# Editing an antibody against an Arm DNA-binding domain

The starting design is an antibody Fv that sits across a set of strands and the neighbouring loops of its target, an Arm DNA-binding domain-containing protein from an unclassified Mucilaginibacter.

Target: MKTSQSFRVYFTIKSDKAKDGRAPLYAAVTVNKEKAFIALKQQISLSIWDFGKGAAKGTRDESRTVNAYLDEVRLSLGNCYKELLLKG

Starting design: VH: EVQLVESGGGLVQPGGSLRLSCAASGFTFSDTSTHWVRQAPGKGLEWVARINPDTGSTNYADSVKGRFTISADTSKNTAYLQMNSLRAEDTAVYYCARMRDDDYYSNMAYWGQGTLVTVSS VL: DIQMTQSPSSLSASVGDRVTITCRASQDIIFLLAWYQQKPGKAPKLLIYSADSLESGVPSRFSGSGSGTDFTLTISSLQPEDFATYYCQQGRGLTWTFGQGTKVEIK

A model of the two together, with the target as the first chain:
Amino acid sequence: MKTSQSFRVYFTIKSDKAKDGRAPLYAAVTVNKEKAFIALKQQISLSIWDFGKGAAKGTRDESRTVNAYLDEVRLSLGNCYKELLLKG
Amino acid sequence: EVQLVESGGGLVQPGGSLRLSCAASGFTFSDTSTHWVRQAPGKGLEWVARINPDTGSTNYADSVKGRFTISADTSKNTAYLQMNSLRAEDTAVYYCARMRDDDYYSNMAYWGQGTLVTVSS
Amino acid sequence: DIQMTQSPSSLSASVGDRVTITCRASQDIIFLLAWYQQKPGKAPKLLIYSADSLESGVPSRFSGSGSGTDFTLTISSLQPEDFATYYCQQGRGLTWTFGQGTKVEIK
Repeated sequence: MKTSQSFRVYFTIKSDKAKDGRAPLYAAVTVNKEKAFIALKQQISLSIWDFGKGAAKGTRDESRTVNAYLDEVRLSLGNCYKELLLKG
Repeated sequence: EVQLVESGGGLVQPGGSLRLSCAASGFTFSDTSTHWVRQAPGKGLEWVARINPDTGSTNYADSVKGRFTISADTSKNTAYLQMNSLRAEDTAVYYCARMRDDDYYSNMAYWGQGTLVTVSS
Repeated sequence: DIQMTQSPSSLSASVGDRVTITCRASQDIIFLLAWYQQKPGKAPKLLIYSADSLESGVPSRFSGSGSGTDFTLTISSLQPEDFATYYCQQGRGLTWTFGQGTKVEIK
């Protein structure tokens, strides 16, 4: 099996697609040098998004719910990547 | 072919107002943003503002917030920059620029040739 | 705002030289970085998007690399038409920002 050693997941928003102060969330995924965006079908308030961390700020319920969801997405994508490596 | 043409630049006194236009032609049917970018004489590029005409979303650089207003008229395929309370440091060539139909990559693929705004007594 | 620090501010090089320009972001911008070329009296022209993707019609001597905070534009063999000013631009934040620019001059 040949492994490339490069798999990263980042979370970002597209603020120019915002409506009523909420913007859609995306996962940005890199495998080696290949890049893709995956829409997460969720929106988040611009006021609670931390661009530098790629996560919601603070400990309020909305922020905790979003960050738990992002953790689940990261885990799911990581599992998909591991499955592809085992097949290949 | 996508083309962007700026107009409305000129000489204006400090405290004055000016409205710039950015007319787009060619292919355009997306919800991607139009941007204004300025360049003072002999200086680098400074991002000014953006508008997504589909969502109405706008953002401004701190240097112009409260003085400039970006808008769009989708029926005319035209974006506008209303500049009020102009200052000498607003003197620049103003470019309009546009994202490609897919805005995931956050870059400006199309640029106009610019219009000069001079703010001087 | 995410600040972009570009270096050097200027350089002199000969035709055929390998030229490297760097750009550093004050925060992680993943791969949301573009490089532009600007010649005097002209609008900027997009060269590289997504840190390392070559824009259609741009010669293959141009290449980009990096992710996160540190990025590089390389011209593998400088040509006469490459003498220009180069800018990096981040597109992750609410506001977008450019580096200060790098002027590439002959000799």

Every structure and binding outcome here comes from prediction, not from measurement. Numbering is sequential along each chain. Binder residues carry VH or VL, and all others belong to the target.

VH Arg50, VH Asn52, VH Thr55 and VH Ser57 gather around the target loop from Ser15 to Lys17, while VH Tyr104 and VH Tyr105 rest on Phe37. VL Phe31 lies across the strands, VL Asp52 forms a salt bridge with Lys35, and VL Arg92 and VL Leu94 reach Phe51.

Each variant is made from the best design so far, called the parent. Its edits carry forward only if it improves on that parent.

## Variant 1

What does VH N52R do in CDR-H2?

Prediction: Affinity is expected to stay about the same. The asparagine hydrogen-bonds to the backbone of Asp16. Arginine instead forms a salt bridge with Asp16, but brings its positive charge close to Lys17. Attraction and repulsion may roughly cancel.

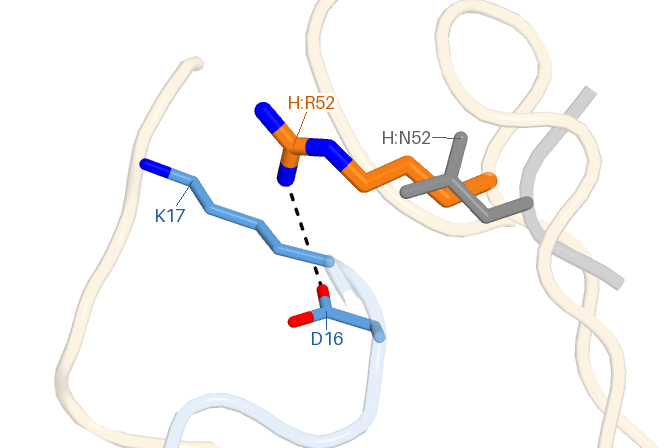
VH N52R beside target Asp16 and Lys17, with the old side chain gray, the new one orange and target residues blue. These views use one predicted model apiece and draw its polar contacts as dashes; the text goes by what most predictions agree on, which may be fewer bonds.

## Variant 2

How does VL F31D fare in CDR-L1?

Prediction: It is predicted to weaken binding greatly. The phenylalanine covers Ala28, Thr30, Lys35 and Phe37 on the strands, and with aspartate the antibody has no reliable placement. A short, charged side chain is probably a poor substitute for a broad nonpolar ring, since burying it costs its contact with water.

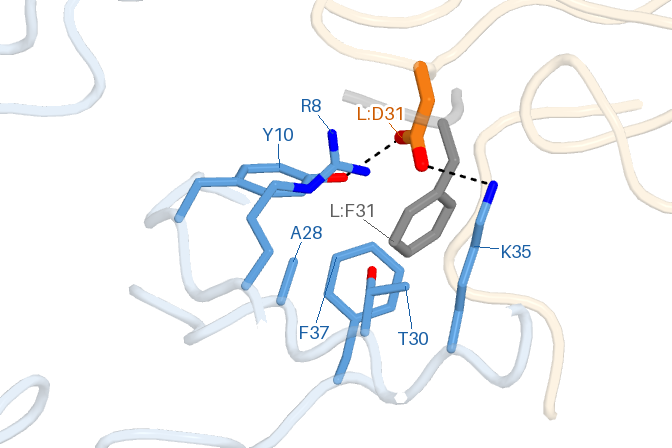
VL F31D among target Ala28, Thr30, Lys35 and Phe37.

## Variant 3

What follows from pairing VL S50T with VL R92Q?

Prediction: The pair is expected to help, and this variant becomes the parent. In CDR-L2, VL Thr50 keeps the serine's contact with Lys35 and adds a backbone hydrogen bond. In CDR-L3, VL Gln92 trades the arginine's bond to the Phe11 backbone for one to Thr12, retains the bond to the Phe51 backbone and settles against that residue. VL Asp28 also meets Gly52. Either edit, or both, could supply the gain.

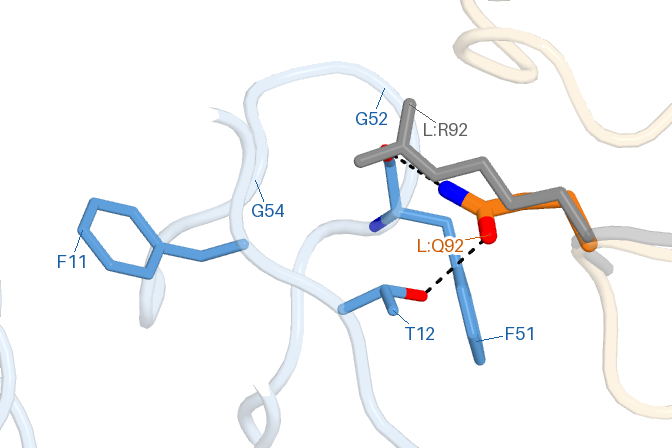
VL R92Q near target Phe11, Thr12, Phe51 and Gly52.

## Variant 4

What happens with VH D103Y and VH Y104V in CDR-H3?

Prediction: Predicted affinity is lower. VH Tyr103 still touches Lys17, but lacks the aspartate's salt bridge to it and its backbone hydrogen bond to Lys14. VH Val104 preserves that position's contacts with Lys14 and Phe37. Losing a negative charge beside two lysines may be the cost, though the edits are not tested separately.

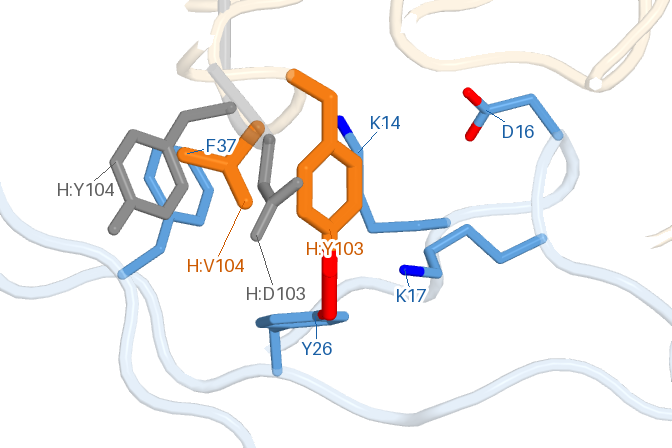
VH D103Y and VH Y104V with target Lys14, Lys17, Tyr26 and Phe37.

## Variant 5

How do VL F31I and VL L94V affect binding?

Prediction: They are expected to hurt. VL Ile31 reaches Tyr10 and Lys35 but misses Ala28, Thr30 and Phe37, which the ring also covers. VL Val94 keeps Phe51 and loses Leu46. New hydrogen bonds to Lys35 and Arg8 appear elsewhere, while VH Asp103 loses its salt bridge. Both replacements are nonpolar, which suggests that size and shape also matter.

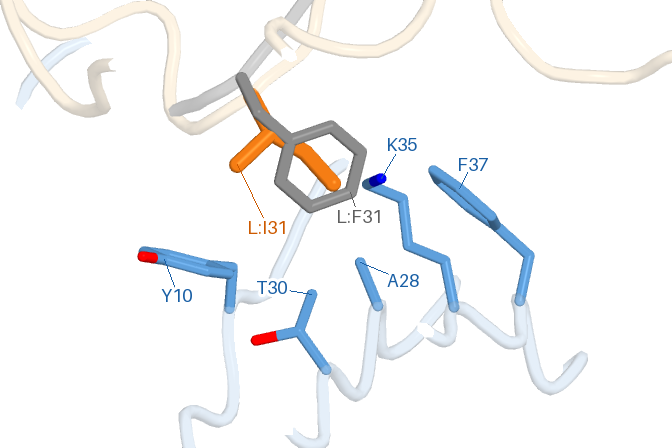
VL F31I facing target Tyr10, Ala28, Thr30, Lys35 and Phe37.

## Variant 6

What comes of two tryptophans, VH D103W and VL L32W?

Prediction: Binding is predicted to weaken. VH Trp103 lies against Lys14, Lys17 and Tyr26, giving up the aspartate's salt bridge and backbone hydrogen bond. VL Trp32 presses on Phe37, which the leucine only grazes. Bonds around Ser15 and Asp16 also rearrange. The added packing apparently fails to repay these polar changes.

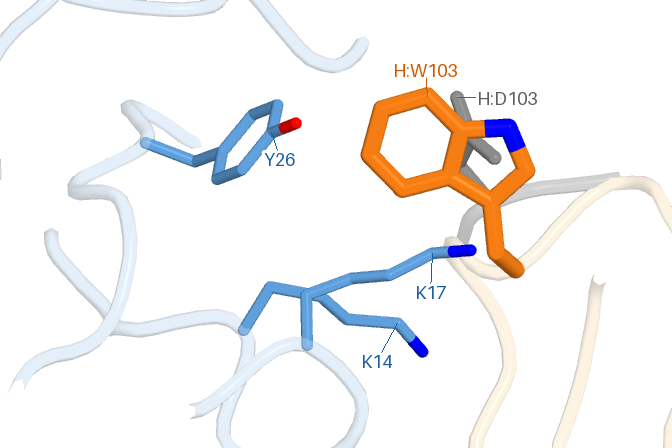
VH D103W beside target Lys14, Lys17 and Tyr26.

## Variant 7

What do VL T50A and VL D52G do in CDR-L2?

Prediction: They are expected to hurt badly. In the parent, both positions engage Lys35, and VL Asp52 also touches Lys33. The variant yields no trustworthy complex. Removing the salt bridge to Lys35 is a plausible cause, and glycine may also loosen the loop.

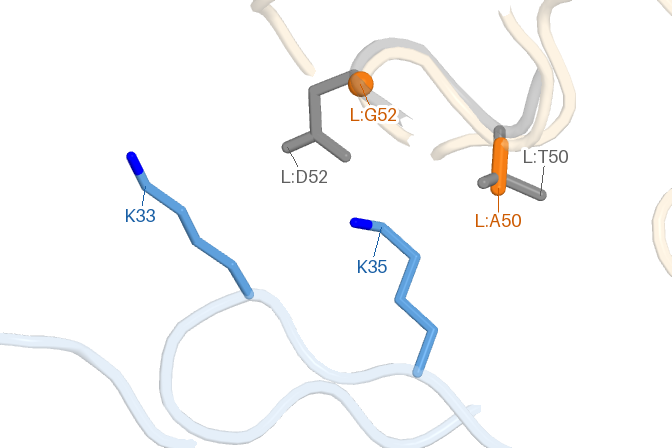
VL T50A and VL D52G near target Lys33 and Lys35.

## Variant 8

How does VH D103T fare alongside VL G93L?

Prediction: Predicted affinity is far lower, and no dependable binding arrangement emerges. Threonine cannot reproduce the salt bridge from VH Asp103 to Lys17. VL Gly93 sits at the fringe of Ser15 and Phe51, where leucine might crowd the interface or strain its own loop.

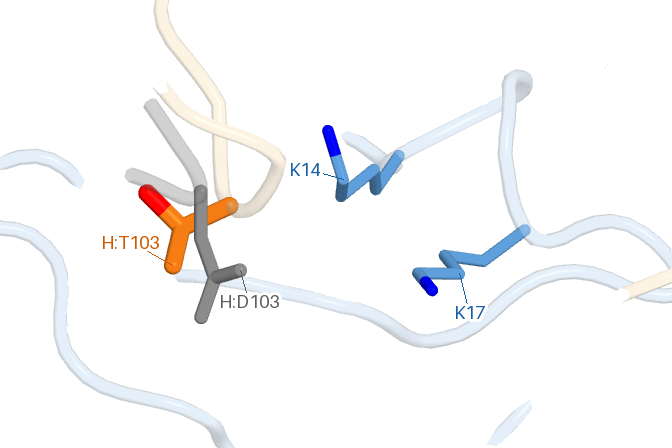
VH D103T beside target Lys14 and Lys17.

## Variant 9

What is the effect of VH M99V with VL Q92P?

Prediction: The pair is predicted to weaken binding sharply, leaving the antibody's position uncertain. VH Met99 only brushes Asp16, whereas VL Gln92 hydrogen-bonds to Thr12 and the Phe51 backbone. Proline has no polar side chain and restricts the backbone, so it may disrupt that patch. The valine could also disturb CDR-H3.

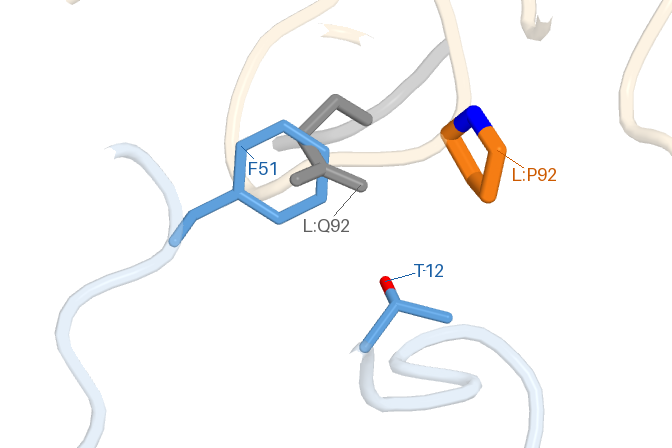
VL Q92P with target Thr12 and Phe51.

## Variant 10

Where do VL D52M and VL L94F lead?

Prediction: A large loss of affinity is expected, with no convincing fit to inspect. Methionine removes the charge that pairs with Lys35. Phenylalanine may be too bulky for the leucine's place against Leu46 and Phe51. Either could be responsible.

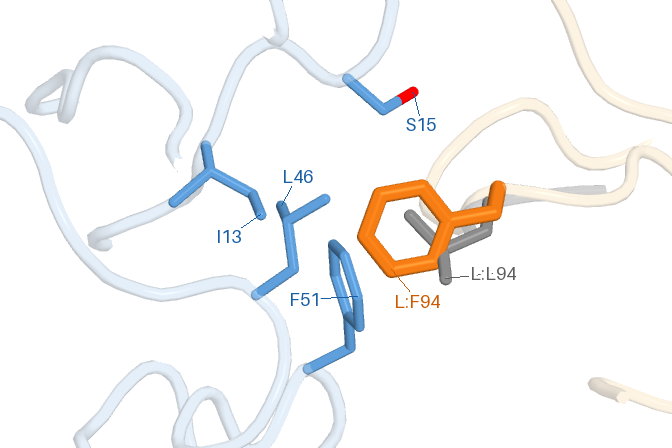
VL L94F near target Ile13, Ser15, Leu46 and Phe51.

## Variant 11

What changes with two asparagines, VH S57N and VL S53N?

Prediction: They are predicted to strengthen binding, and both pass into the new parent. VL Ser53 scarcely reaches Lys35, but the longer asparagine hydrogen-bonds to it and to the Lys33 backbone. VH Asn57 stays against Asp16 without the serine's bond to the Ser15 backbone. Elsewhere, VH Thr55 meets Lys19, and VH Asp103 loses its bonds to Lys14 and Lys17. The new VL bonds may explain the gain, but neither edit is isolated.

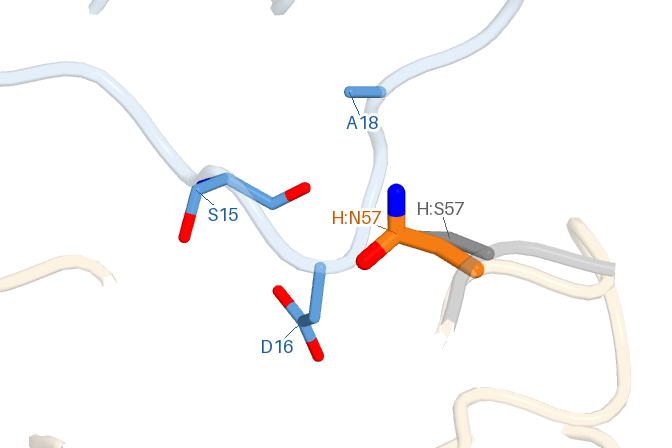
VH S57N beside target Ser15, Asp16 and Ala18.

## Variant 12

How does the parent respond to VH T55V and VH Y104Q?

Prediction: Predicted affinity is essentially unchanged. VH Val55 keeps Lys17 but loses Lys19 and the hydrogen bond to the Asp16 backbone. VH Gln104 only skims Lys14 and Phe37, where the tyrosine lies against both, plus Lys17 and Tyr26. VL Leu94 regains Leu46. The contacts do not explain why so much can be lost so cheaply.

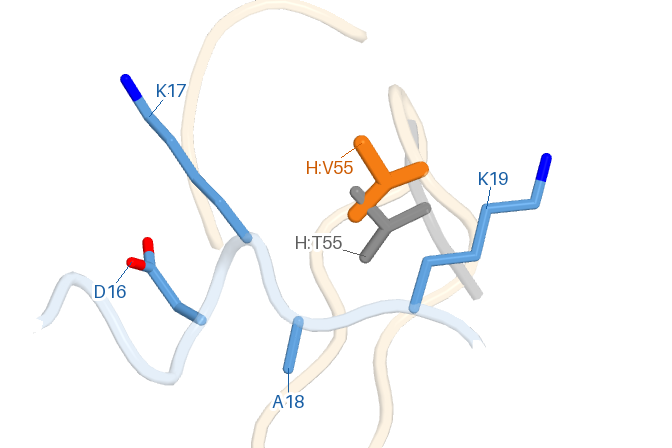
VH T55V along target Asp16, Lys17, Ala18 and Lys19.

## Variant 13

What does VH N52Y do in CDR-H2?

Prediction: Predicted affinity is higher, making this the parent. Tyrosine gives up the asparagine's hydrogen bonds to Asp16, but still rests on it and now hydrogen-bonds to Lys17. Nearby, VH Arg50 gains a salt bridge with Asp16 and VH Asn57 bonds to the Ser15 and Asp16 backbones, although VH Ser33 loses its bond to Asp16. Unlike arginine, a neutral ring with a hydroxyl can plausibly suit both the acid and the lysine.

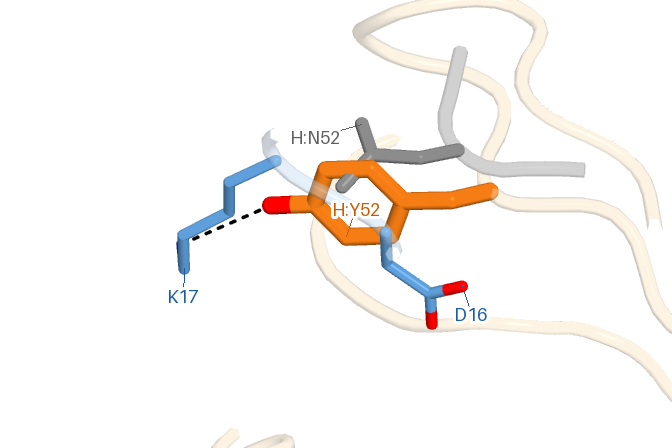
VH N52Y beside target Asp16 and Lys17.

## Variant 14

What results from VH S33Y together with VL N53D?

Prediction: The edits are expected to hurt severely, and the complex cannot be modelled with confidence. VH Ser33 lies just at the edge of Asp16, perhaps with no room for a ring. VL Asp53 lacks the amide that donates hydrogen bonds, as to the Lys33 backbone, so an acid may not suit this spot despite the nearby lysines.

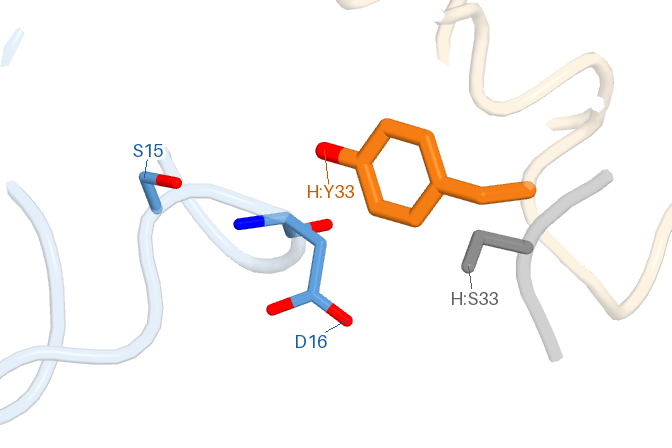
VH S33Y near target Ser15 and Asp16.

## Variant 15

How do VH R50K and VL D52R fare?

Prediction: Binding is predicted to weaken greatly, with no settled placement on the target. VL Arg52 puts a positive charge where aspartate meets Lys33 and Lys35, probably causing repulsion. VH Lys50 keeps its charge but may not match arginine's ability to hold Ser15 and Asp16 together.

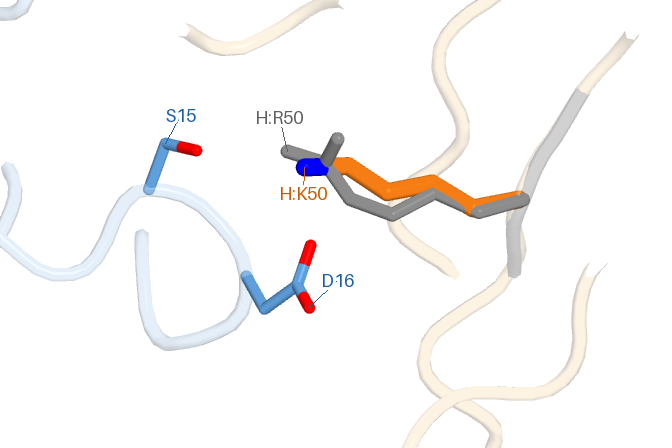
VH R50K near target Ser15 and Asp16, with the variant laid onto the parent's pose.

## Variant 16

What happens with VH Y105N and VL L32I?

Prediction: Predicted affinity is much lower. VH Tyr105 rests on Phe37 and hydrogen-bonds to the Lys35 backbone, whereas asparagine makes no lasting contact. VL Ile32, like the leucine, hardly meets the target. VH Arg50 also loses its salt bridge, and VH Thr55 shifts toward Ala18 and Lys19. The missing ring is a likely cause, though the paired edit leaves this unproven.

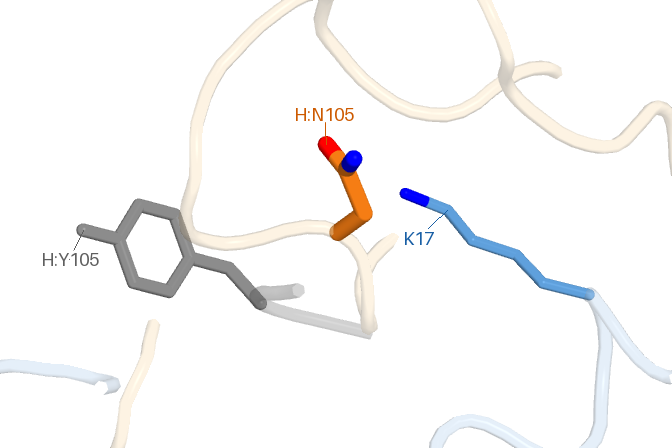
VH Y105N with target Lys17, showing the parent laid onto the variant's pose.

## Variant 17

What is the effect of VL I30F in CDR-L1?

Prediction: It is expected neither to help nor to hurt, so the parent stands. Both side chains lean on Tyr10, and the ring finds no additional partner. Contacts with Gly52 and the bond from VH Tyr105 to the Lys35 backbone drop away at little apparent cost.

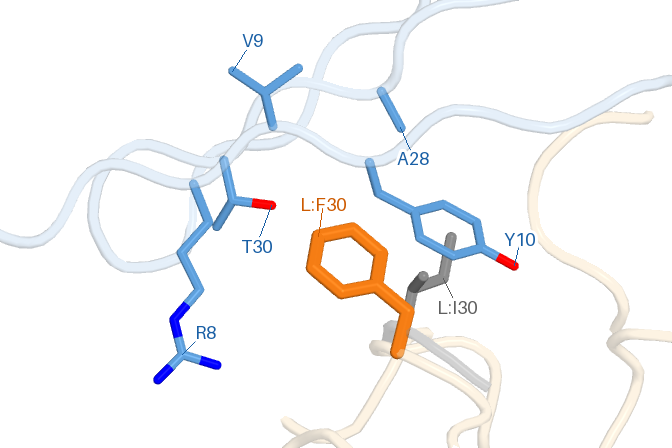
VL I30F near target Arg8, Tyr10, Ala28 and Thr30.

## What this target wants from a binder

The best design is variant 13, with far higher predicted affinity than the start and a confidently modelled interface. It carries VH N52Y, VH S57N, VL S50T, VL S53N and VL R92Q.

Final design: VH: EVQLVESGGGLVQPGGSLRLSCAASGFTFSDTSTHWVRQAPGKGLEWVARIYPDTGNTNYADSVKGRFTISADTSKNTAYLQMNSLRAEDTAVYYCARMRDDDYYSNMAYWGQGTLVTVSS VL: DIQMTQSPSSLSASVGDRVTITCRASQDIIFLLAWYQQKPGKAPKLLIYTADNLESGVPSRFSGSGSGTDFTLTISSLQPEDFATYYCQQGQGLTWTFGQGTKVEIK

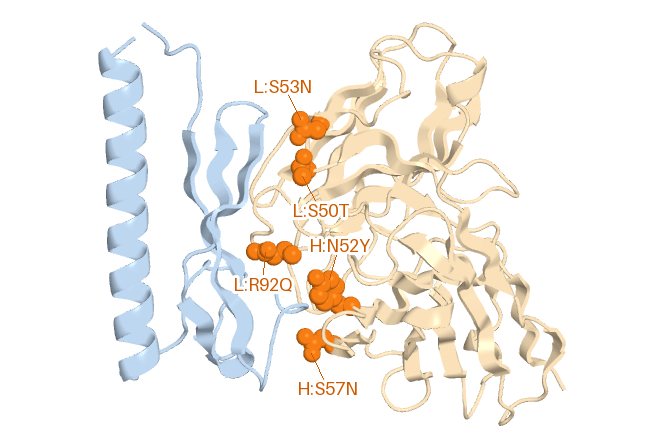
The final complex, with the target pale blue, the binder pale orange and side chains that differ from the start as orange spheres.

On the strands around Phe37, the predictions favor aromatic rings: VL Phe31 and, less directly tested, VH Tyr105. Beside Lys33 and Lys35, they favor the acid VL Asp52 with neutral polar partners, VL Thr50 and VL Asn53. The loop from Ser15 to Lys17 is best served by VH Tyr52, supported by the charge of VH Arg50 and the amide of VH Asn57. Near Thr12 and Phe51, the preferred pair is polar VL Gln92 and medium-sized, nonpolar VL Leu94.

The predictions disfavor shrinking VL Phe31, removing the charge of VL Asp52 or VH Asp103, putting proline at VL 92, and adding bulk at VH 33 or VL 93. Most of these warnings rest on paired edits, so blame for any single position is tentative. VL 30, VH 55 and VH 104 appear more tolerant, showing that a residue can touch the target without being essential to predicted binding.